The target was a bacterial DUF2267 domain-containing protein.

Target sequence: MRDELLEPVEATVSDNFKHRAMSHMERAFDDADDDGIPVDAVAHAALFAALTTLVECFGEESVARLVAELPEKISSGGYTLLRTLQ

Starting minibinder sequence: SMSIEEKLEALAEELLTKLYIAWSILDEVKDDEEKYKEIQDIIDELEKEYWSVRRELRRVRKQNRRRQHQQQ

The predicted pose of the binder on its target:
């Protein structure tokens, strides 16, 4: 069976793709954790895959501008996860 | 009565639904720089909440597996 999940199908279904992409990424992290792979290794690989994919889609200049905003976002806690939501 | 796992699963699904709505709004306001940034800030916060819930869900699922196999 070939994997058809990477192909867009319909414009009316396209707003569902972000949900499905997030679910796939969550599963990948969970599977790696179950396999005993250190989470920082998984995160590094995911970052590299994301950057190469974004460069293919939008080009180096656009991606560089996007990335240039990340240092301040990181330093201000934009990627610091929240406490448990109990 | 829902288990903690079931509550976290429901919350994660709710946050994903809110993200869908926010992404749709972001596309509608892409020509309004001020509104675009406001919606992007909301999305950033929702994504942080979502991944925080996912992290907790992973911890709870591990604990539940350990309890069921706590014979060794």
């Amino acid at each position: 069976m070939r994997d058809e999940l990477l192909e867009p199908v319909e414009a009316t279904v396209s707003d569902n793709f972000k949900h499905r992409a997030m679910s796939h990424m969550e599963r990948a992290f969970d599977d790696a954790d179950d396999d005993g792979i250190p989470v920082d290794a998984v995160a590094h690989a995911a970052l590299f895959a994301a950057l190469t994919t974004l460069v293919e889609c939008f080009g180096e200049e656009s991606v560089a501008r996007l990335v240039a905003e990340l240092p301040e976002k990181i330093s201000s806690g934009g990627y610091t996860l929240l406490r448990t939501l109990q | 009565s829902m288990s903690i796992e079931e509550k976290l699963e429901a919350l994660a699904e709710e946050l994903l639904t809110k993200l869908y709505i926010a992404w749709s709004i972001l596309d509608e306001v892409k020509d309004d720089e001020e509104k675009y940034k406001e919606i992007q800030d909301i999305i950033d916060e929702l994504e942080k909440e979502y991944w925080s819930v996912r992290r907790e869900l992973r911890r709870v699922r591990k604990q539940n597996r350990r309890r069921q196999h706590q014979q060794q």

All structures and mutational effects described here came from computational prediction, not from measurement.

## Mutant 1: position 59

Arginine 59, in the binder's second helix, was changed to alanine. The starting design had no reliable docking position, so no contacts could be assigned to the arginine. Predicted binding was essentially unchanged. The mutant also failed to dock convincingly, and the starting design remained the current lead.

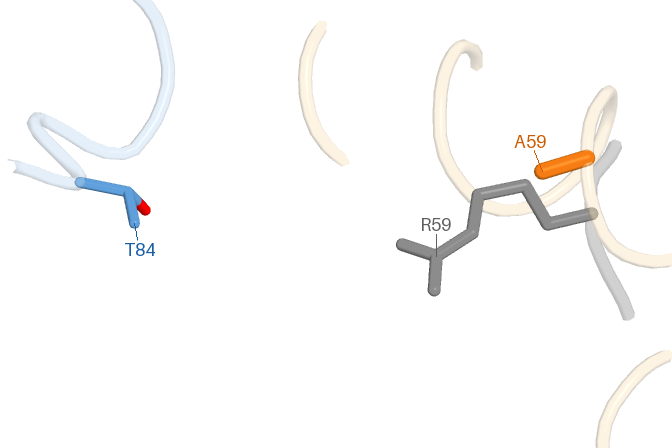
Arginine 59 to alanine with target Thr84; close-ups show the old side chain in gray, the new one in orange and target residues in blue. Each close-up shows one of several predicted models, with close polar atoms joined by dashes; a bond that most other predictions lack is treated as absent in the text.

## Mutant 2: position 16

Leucine 16, in the first helix of the same unplaced design, was changed to aspartate. This mutant was predicted to bind far more tightly and became the current lead. A defined interface emerged, with Asp16 resting against target His19 and hydrogen bonding to it. The short carboxylate probably fixed the helix in place through a directional bond that leucine's side chain cannot form.

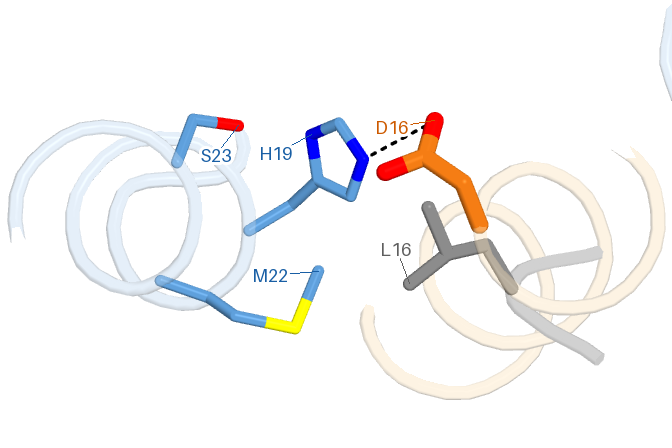
Leucine 16 to aspartate, with target His19, Met22 and Ser23.

## Mutant 3: positions 20 and 49

Tyrosine 20 was changed to arginine and glutamate 49 to valine. Tyr20, in the first helix, had lain against target Asn16 and His19, with a backbone hydrogen bond to the former; Glu49, in the second, had touched target Leu82. Much weaker binding was predicted, and the pair was discarded. The binder no longer had a dependable pose. Losing the aromatic ring, losing the glutamate or both could have been responsible.

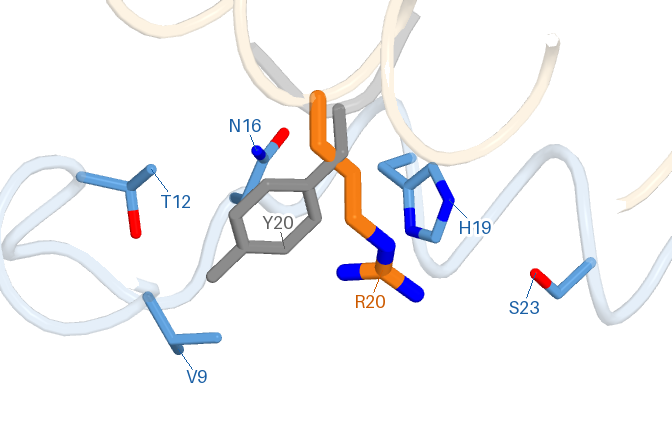
Tyrosine 20 to arginine, laid onto the earlier pose, with target Asn16 and His19.

## Mutant 4: position 49

Glutamate 49, which contacted Leu82 in a target loop, was changed to serine. The mutant was predicted to bind more weakly and was dropped. Ser49 made no consistent contact, although binder Ser52 gained one with target Leu81. Serine was probably too short to replace the packing surface of glutamate's carbon chain.

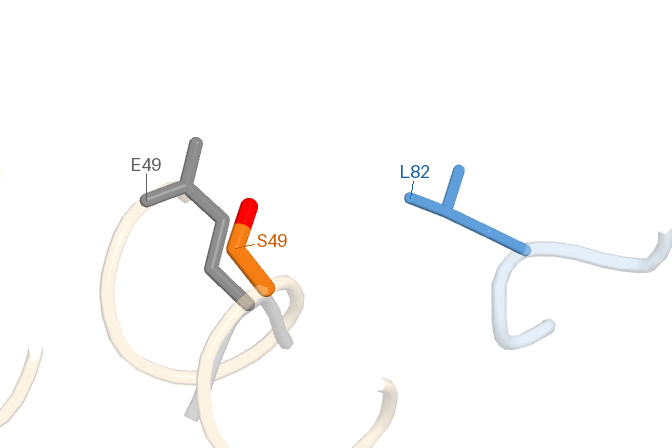
Glutamate 49 to serine, with target Leu82.

## Mutant 5: position 55

Arginine 55, which lay against target Leu81 from the second helix, was changed to tryptophan. The prediction was for far weaker binding, so Arg55 stayed. No reliable pose survived. Although a hydrophobic side chain might seem suited to a leucine, the rigid double ring may have been too bulky for this site.

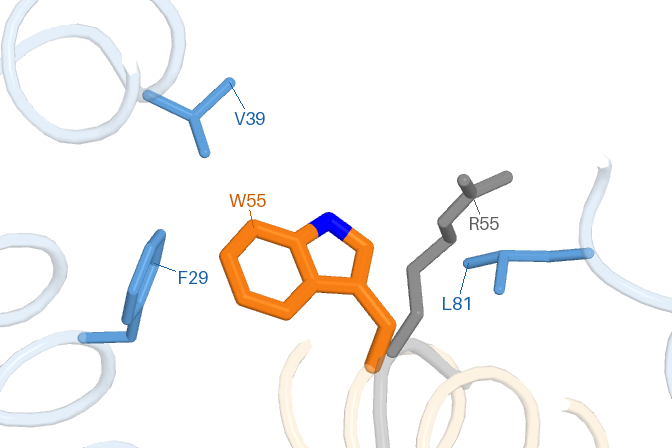
Arginine 55 to tryptophan, laid onto the earlier pose, with target Phe29, Val39 and Leu81.

## Mutant 6: position 16

Aspartate 16, the hydrogen-bonding partner of target His19, was changed to tyrosine. The resulting design was predicted to bind much more weakly and was set aside. Tyr16 packed against His19 and reached target Met22, but the hydrogen bond was gone. Added surface apparently could not substitute for a well-placed polar bond.

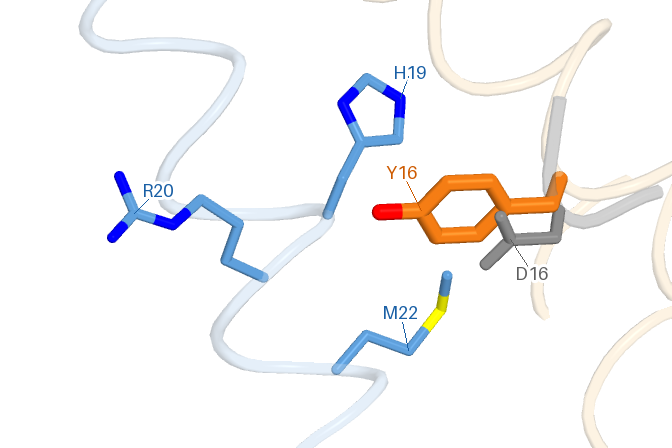
Aspartate 16 to tyrosine, with target His19, Arg20 and Met22.

## Mutant 7: position 23

Tryptophan 23 was changed to aspartate. From the first helix, its ring had covered target Lys18, His19 and Met22. Predicted binding weakened sharply, and the current lead was kept. The mutant could not be placed with confidence, suggesting that this patch needed a broad packing surface more than a negative charge near the lysine.

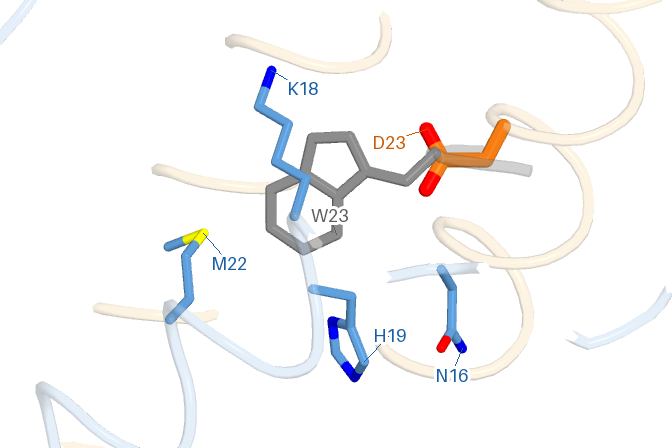
Tryptophan 23 to aspartate, with target Lys18, His19 and Met22.

## Mutant 8: positions 26 and 54

Leucine 26 was changed to methionine and arginine 54 to tyrosine. Leu26, in the first helix, had only grazed target Lys18. Arg54, in the second, had packed against target Glu26 and formed salt bridges with it and Asp30. Together the mutations gave far weaker predicted binding, and neither was kept.

Met26 still only brushed Lys18, while Tyr54 touched both acids and hydrogen bonded to Asp30. Binder Arg58 gained a salt bridge to target Asp33, but binder Trp23 lost contact with target Met22. The forfeited salt bridges at position 54 may have contributed, though the mutations were not tested separately.

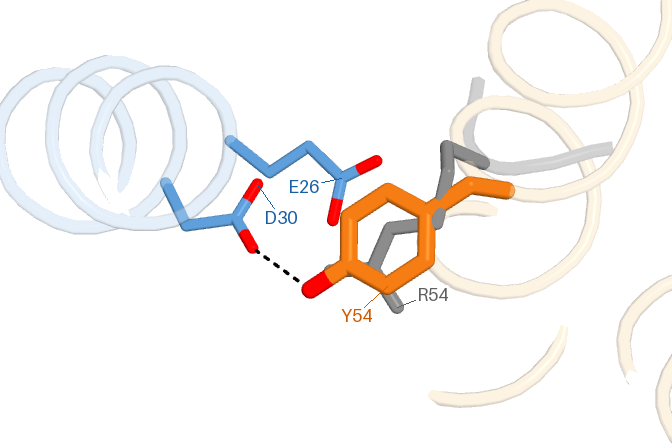
Arginine 54 to tyrosine, with target Glu26 and Asp30.

## Mutant 9: position 54

Arginine 54, paired with target Glu26 and Asp30, was changed to valine alone. This design was predicted to bind far more weakly and was not pursued. Its docking position became uncertain. Valine offers nothing polar to these acids and is a poor helix former, and either property could have mattered.

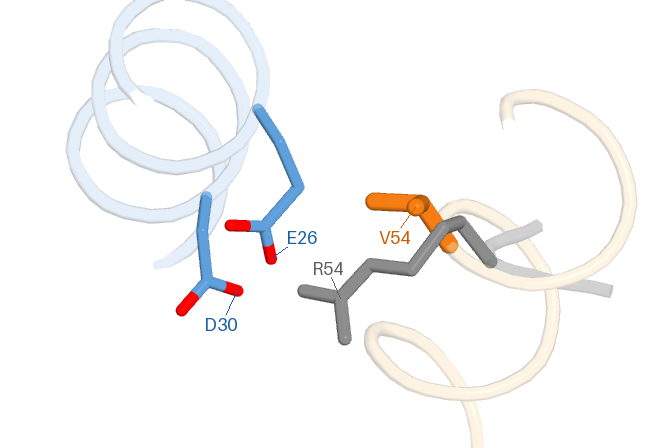
Arginine 54 to valine, with target Glu26 and Asp30.

## Mutant 10: positions 55 and 62

Arginine 55 was changed to histidine and lysine 62 to phenylalanine, both in the second helix. Arg55 had touched target Leu81, and Lys62 had formed a salt bridge with target Asp33. Weaker binding was predicted, leaving the current lead in place. His55 preserved the leucine contact, whereas Phe62 found no stable partner, and binder Arg65 took up a salt bridge to Asp33. Removing a positive charge beside this acid was a plausible cause, but the histidine could also have contributed.

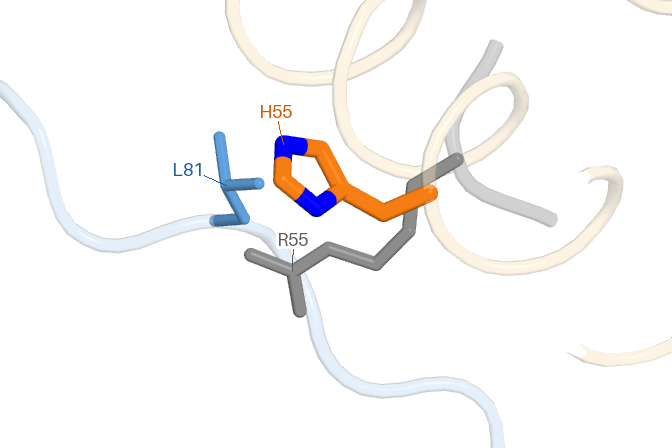
Arginine 55 to histidine, with target Leu81.

## Mutant 11: positions 16 and 65

Aspartate 16 was changed to phenylalanine and arginine 65 to glutamine. Asp16 had hydrogen bonded to target His19, and Arg65, late in the second helix, had formed a salt bridge with target Asp34. The double mutant was predicted to bind more weakly and was rejected.

Phe16 lay against target His19 and Met22, with only a backbone hydrogen bond to the histidine, and Gln65 made no lasting contact. Binder Glu47 and Tyr50 newly touched target Met22 and Glu26, respectively. The extra packing apparently did not offset the loss of two polar side-chain interactions.

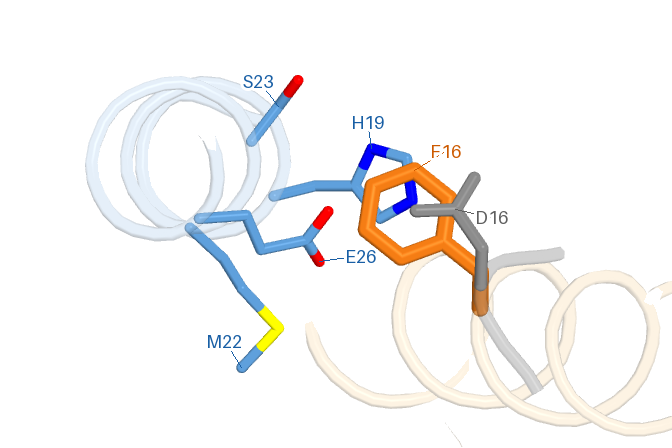
Aspartate 16 to phenylalanine, with target His19 and Met22.

## Mutant 12: positions 54 and 55

Arginine 54 was changed to asparagine and arginine 55 to tyrosine. The first had bridged target Glu26 and Asp30, and the second had rested on target Leu81. This combination was predicted to bind more tightly and became the current lead.

Asn54 still touched Glu26, without the salt bridges, and Tyr55 packed against Leu81. Binder Tyr50 gained contact with target Glu26, and binder Trp51 with target Met25 and Phe29. The pair may have let the second helix settle closer and engage its aromatic residues, although neither mutation could be credited alone.

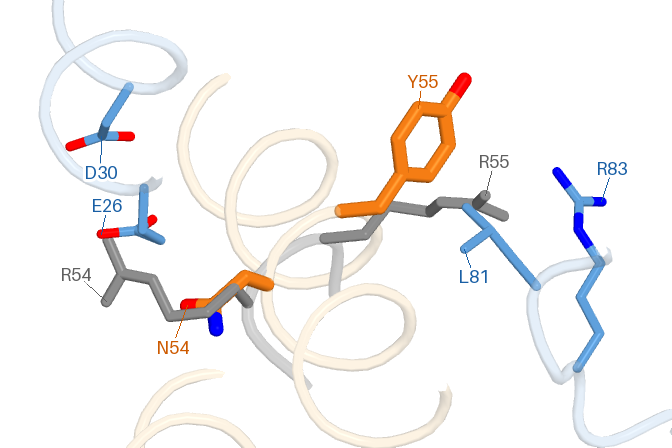
Arginine 54 to asparagine and arginine 55 to tyrosine, with target Glu26, Asp30 and Leu81.

## Mutant 13: positions 49 and 54

Glutamate 49 was changed to phenylalanine and asparagine 54 back to arginine. They had touched target Leu82 and Glu26, respectively. Binding was predicted to be weaker, and both mutations were dropped.

Phe49 reached target Leu82 and Leu85, and Arg54 restored the salt bridges to target Glu26 and Asp30. However, binder Ser24 lost its hydrogen bond to target Asn16, binder Lys48 left target Leu82, and binder Trp51 left target Met25. The larger side chains may have shifted the binder, making local gains at the expense of the overall fit.

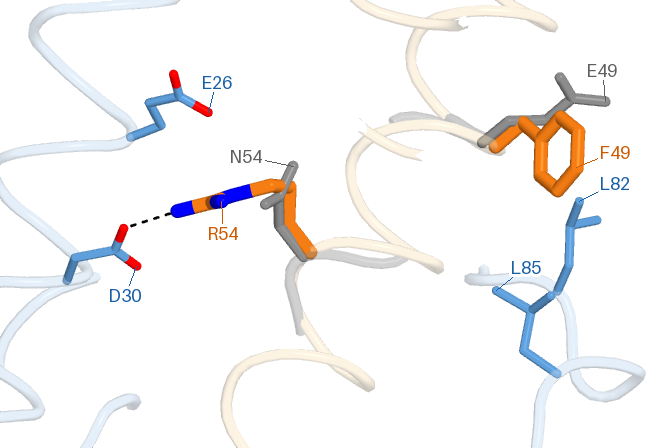
Glutamate 49 to phenylalanine and asparagine 54 to arginine, with target Glu26, Asp30, Leu82 and Leu85.

## Mutant 14: positions 52 and 54

Serine 52 was changed to threonine and asparagine 54 to aspartate. Ser52 had nestled against target Leu81 and Leu82, hydrogen bonding to the latter's backbone, and Asn54 had touched target Glu26. The mutant was predicted to bind much more weakly and was abandoned. It had no well-defined pose. Threonine's extra methyl group may have crowded the target loop, or aspartate may have repelled the target's acids.

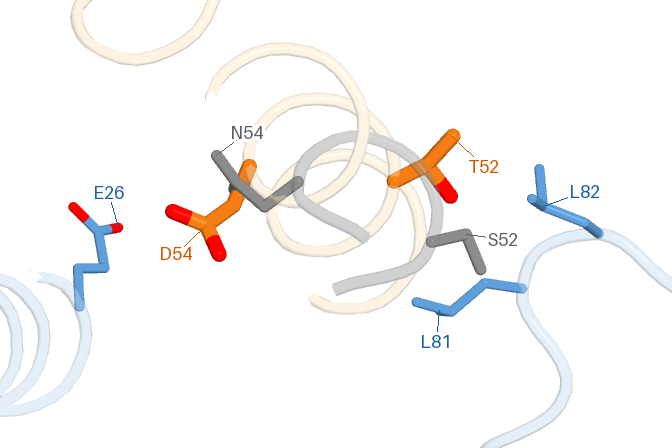
Serine 52 to threonine and asparagine 54 to aspartate, with target Glu26, Leu81 and Leu82.

## Mutant 15: positions 50 and 62

Tyrosine 50 was changed to phenylalanine and lysine 62 to arginine. Tyr50 had packed against target Met22 and Glu26, and Lys62 had paired with target Asp33. Tighter binding was predicted, making this the current lead.

Phe50 kept both contacts, suggesting that the hydroxyl was dispensable. Arg62 retained the salt bridge and also packed against Asp33, while binder Arg58 lost its packing against target Asp30. Arginine's broader charged group may have helped, but these small contact changes did not establish the cause.

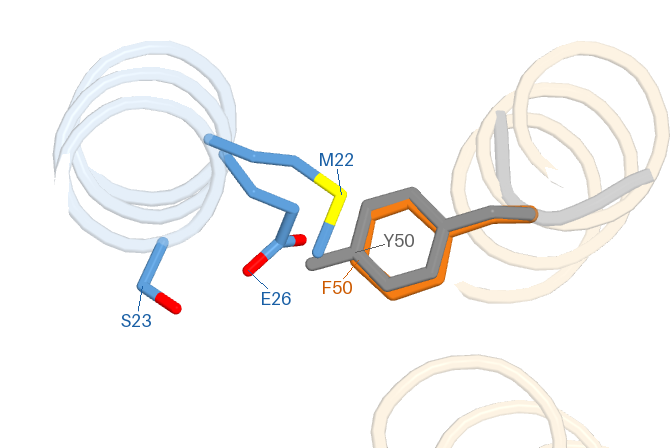
Tyrosine 50 to phenylalanine, with target Met22, Ser23 and Glu26.

## Mutant 16: positions 23 and 26

Tryptophan 23 was changed to phenylalanine and leucine 26 to glutamate. Trp23 had covered target Lys18, His19 and Met22, while Leu26 had scarcely reached Lys18. The mutant was predicted to bind more tightly, and both mutations were kept.

Phe23 stayed against Lys18 and His19 but no longer reached Met22, and binder Asp16 lost its packing against His19 while remaining hydrogen bonded. Binder Glu26 packed against Lys18 and formed a salt bridge with it. That charge pair was a likely contributor, though its effect was not separated from that of the smaller ring.

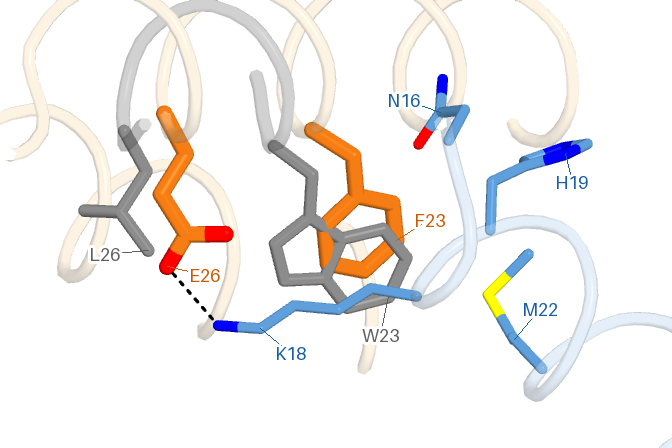
Tryptophan 23 to phenylalanine and leucine 26 to glutamate, with target Lys18, His19 and Met22.

## What the predictions favored

Mutant 16 was the best design overall, with a confidently modelled interface and far tighter predicted binding than the start. It carried Asp16, Phe23, Glu26, Phe50, Asn54, Tyr55 and Arg62.

Final sequence: SMSIEEKLEALAEELDTKLYIAFSIEDEVKDDEEKYKEIQDIIDELEKEFWSVNYELRRVRRQNRRRQHQQQ

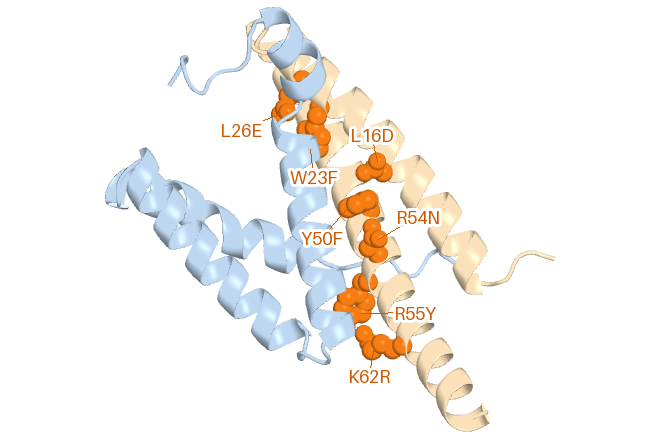
The final complex, with the target pale blue, the binder pale orange and side chains that differ from the start as orange spheres.

On the binder's first helix, the predictions favored aspartate at 16 to hydrogen bond with target His19, aromatic rings at 20 and 23 over target Asn16, Lys18 and His19, and an acid at 26 facing Lys18.

On the second helix, favored designs placed Phe50 and Trp51 along target Met22, Met25, Glu26 and Phe29. Binder Glu49, Ser52 and Tyr55 met the target's Leu81–Leu82 loop, and neutral, polar Asn54 worked in combination with Tyr55. Arginines at 58, 62 and 65 complemented the target's acidic strip of Glu26, Asp30, Asp33 and Asp34.

The single mutations argued against tyrosine at 16, aspartate at 23, serine at 49, valine at 54 and tryptophan at 55. Paired mutations suggested, less firmly, avoiding loss of charge at 62 or 65, branching at 52, an acid at 54, and bulk that gains local contacts while displacing others.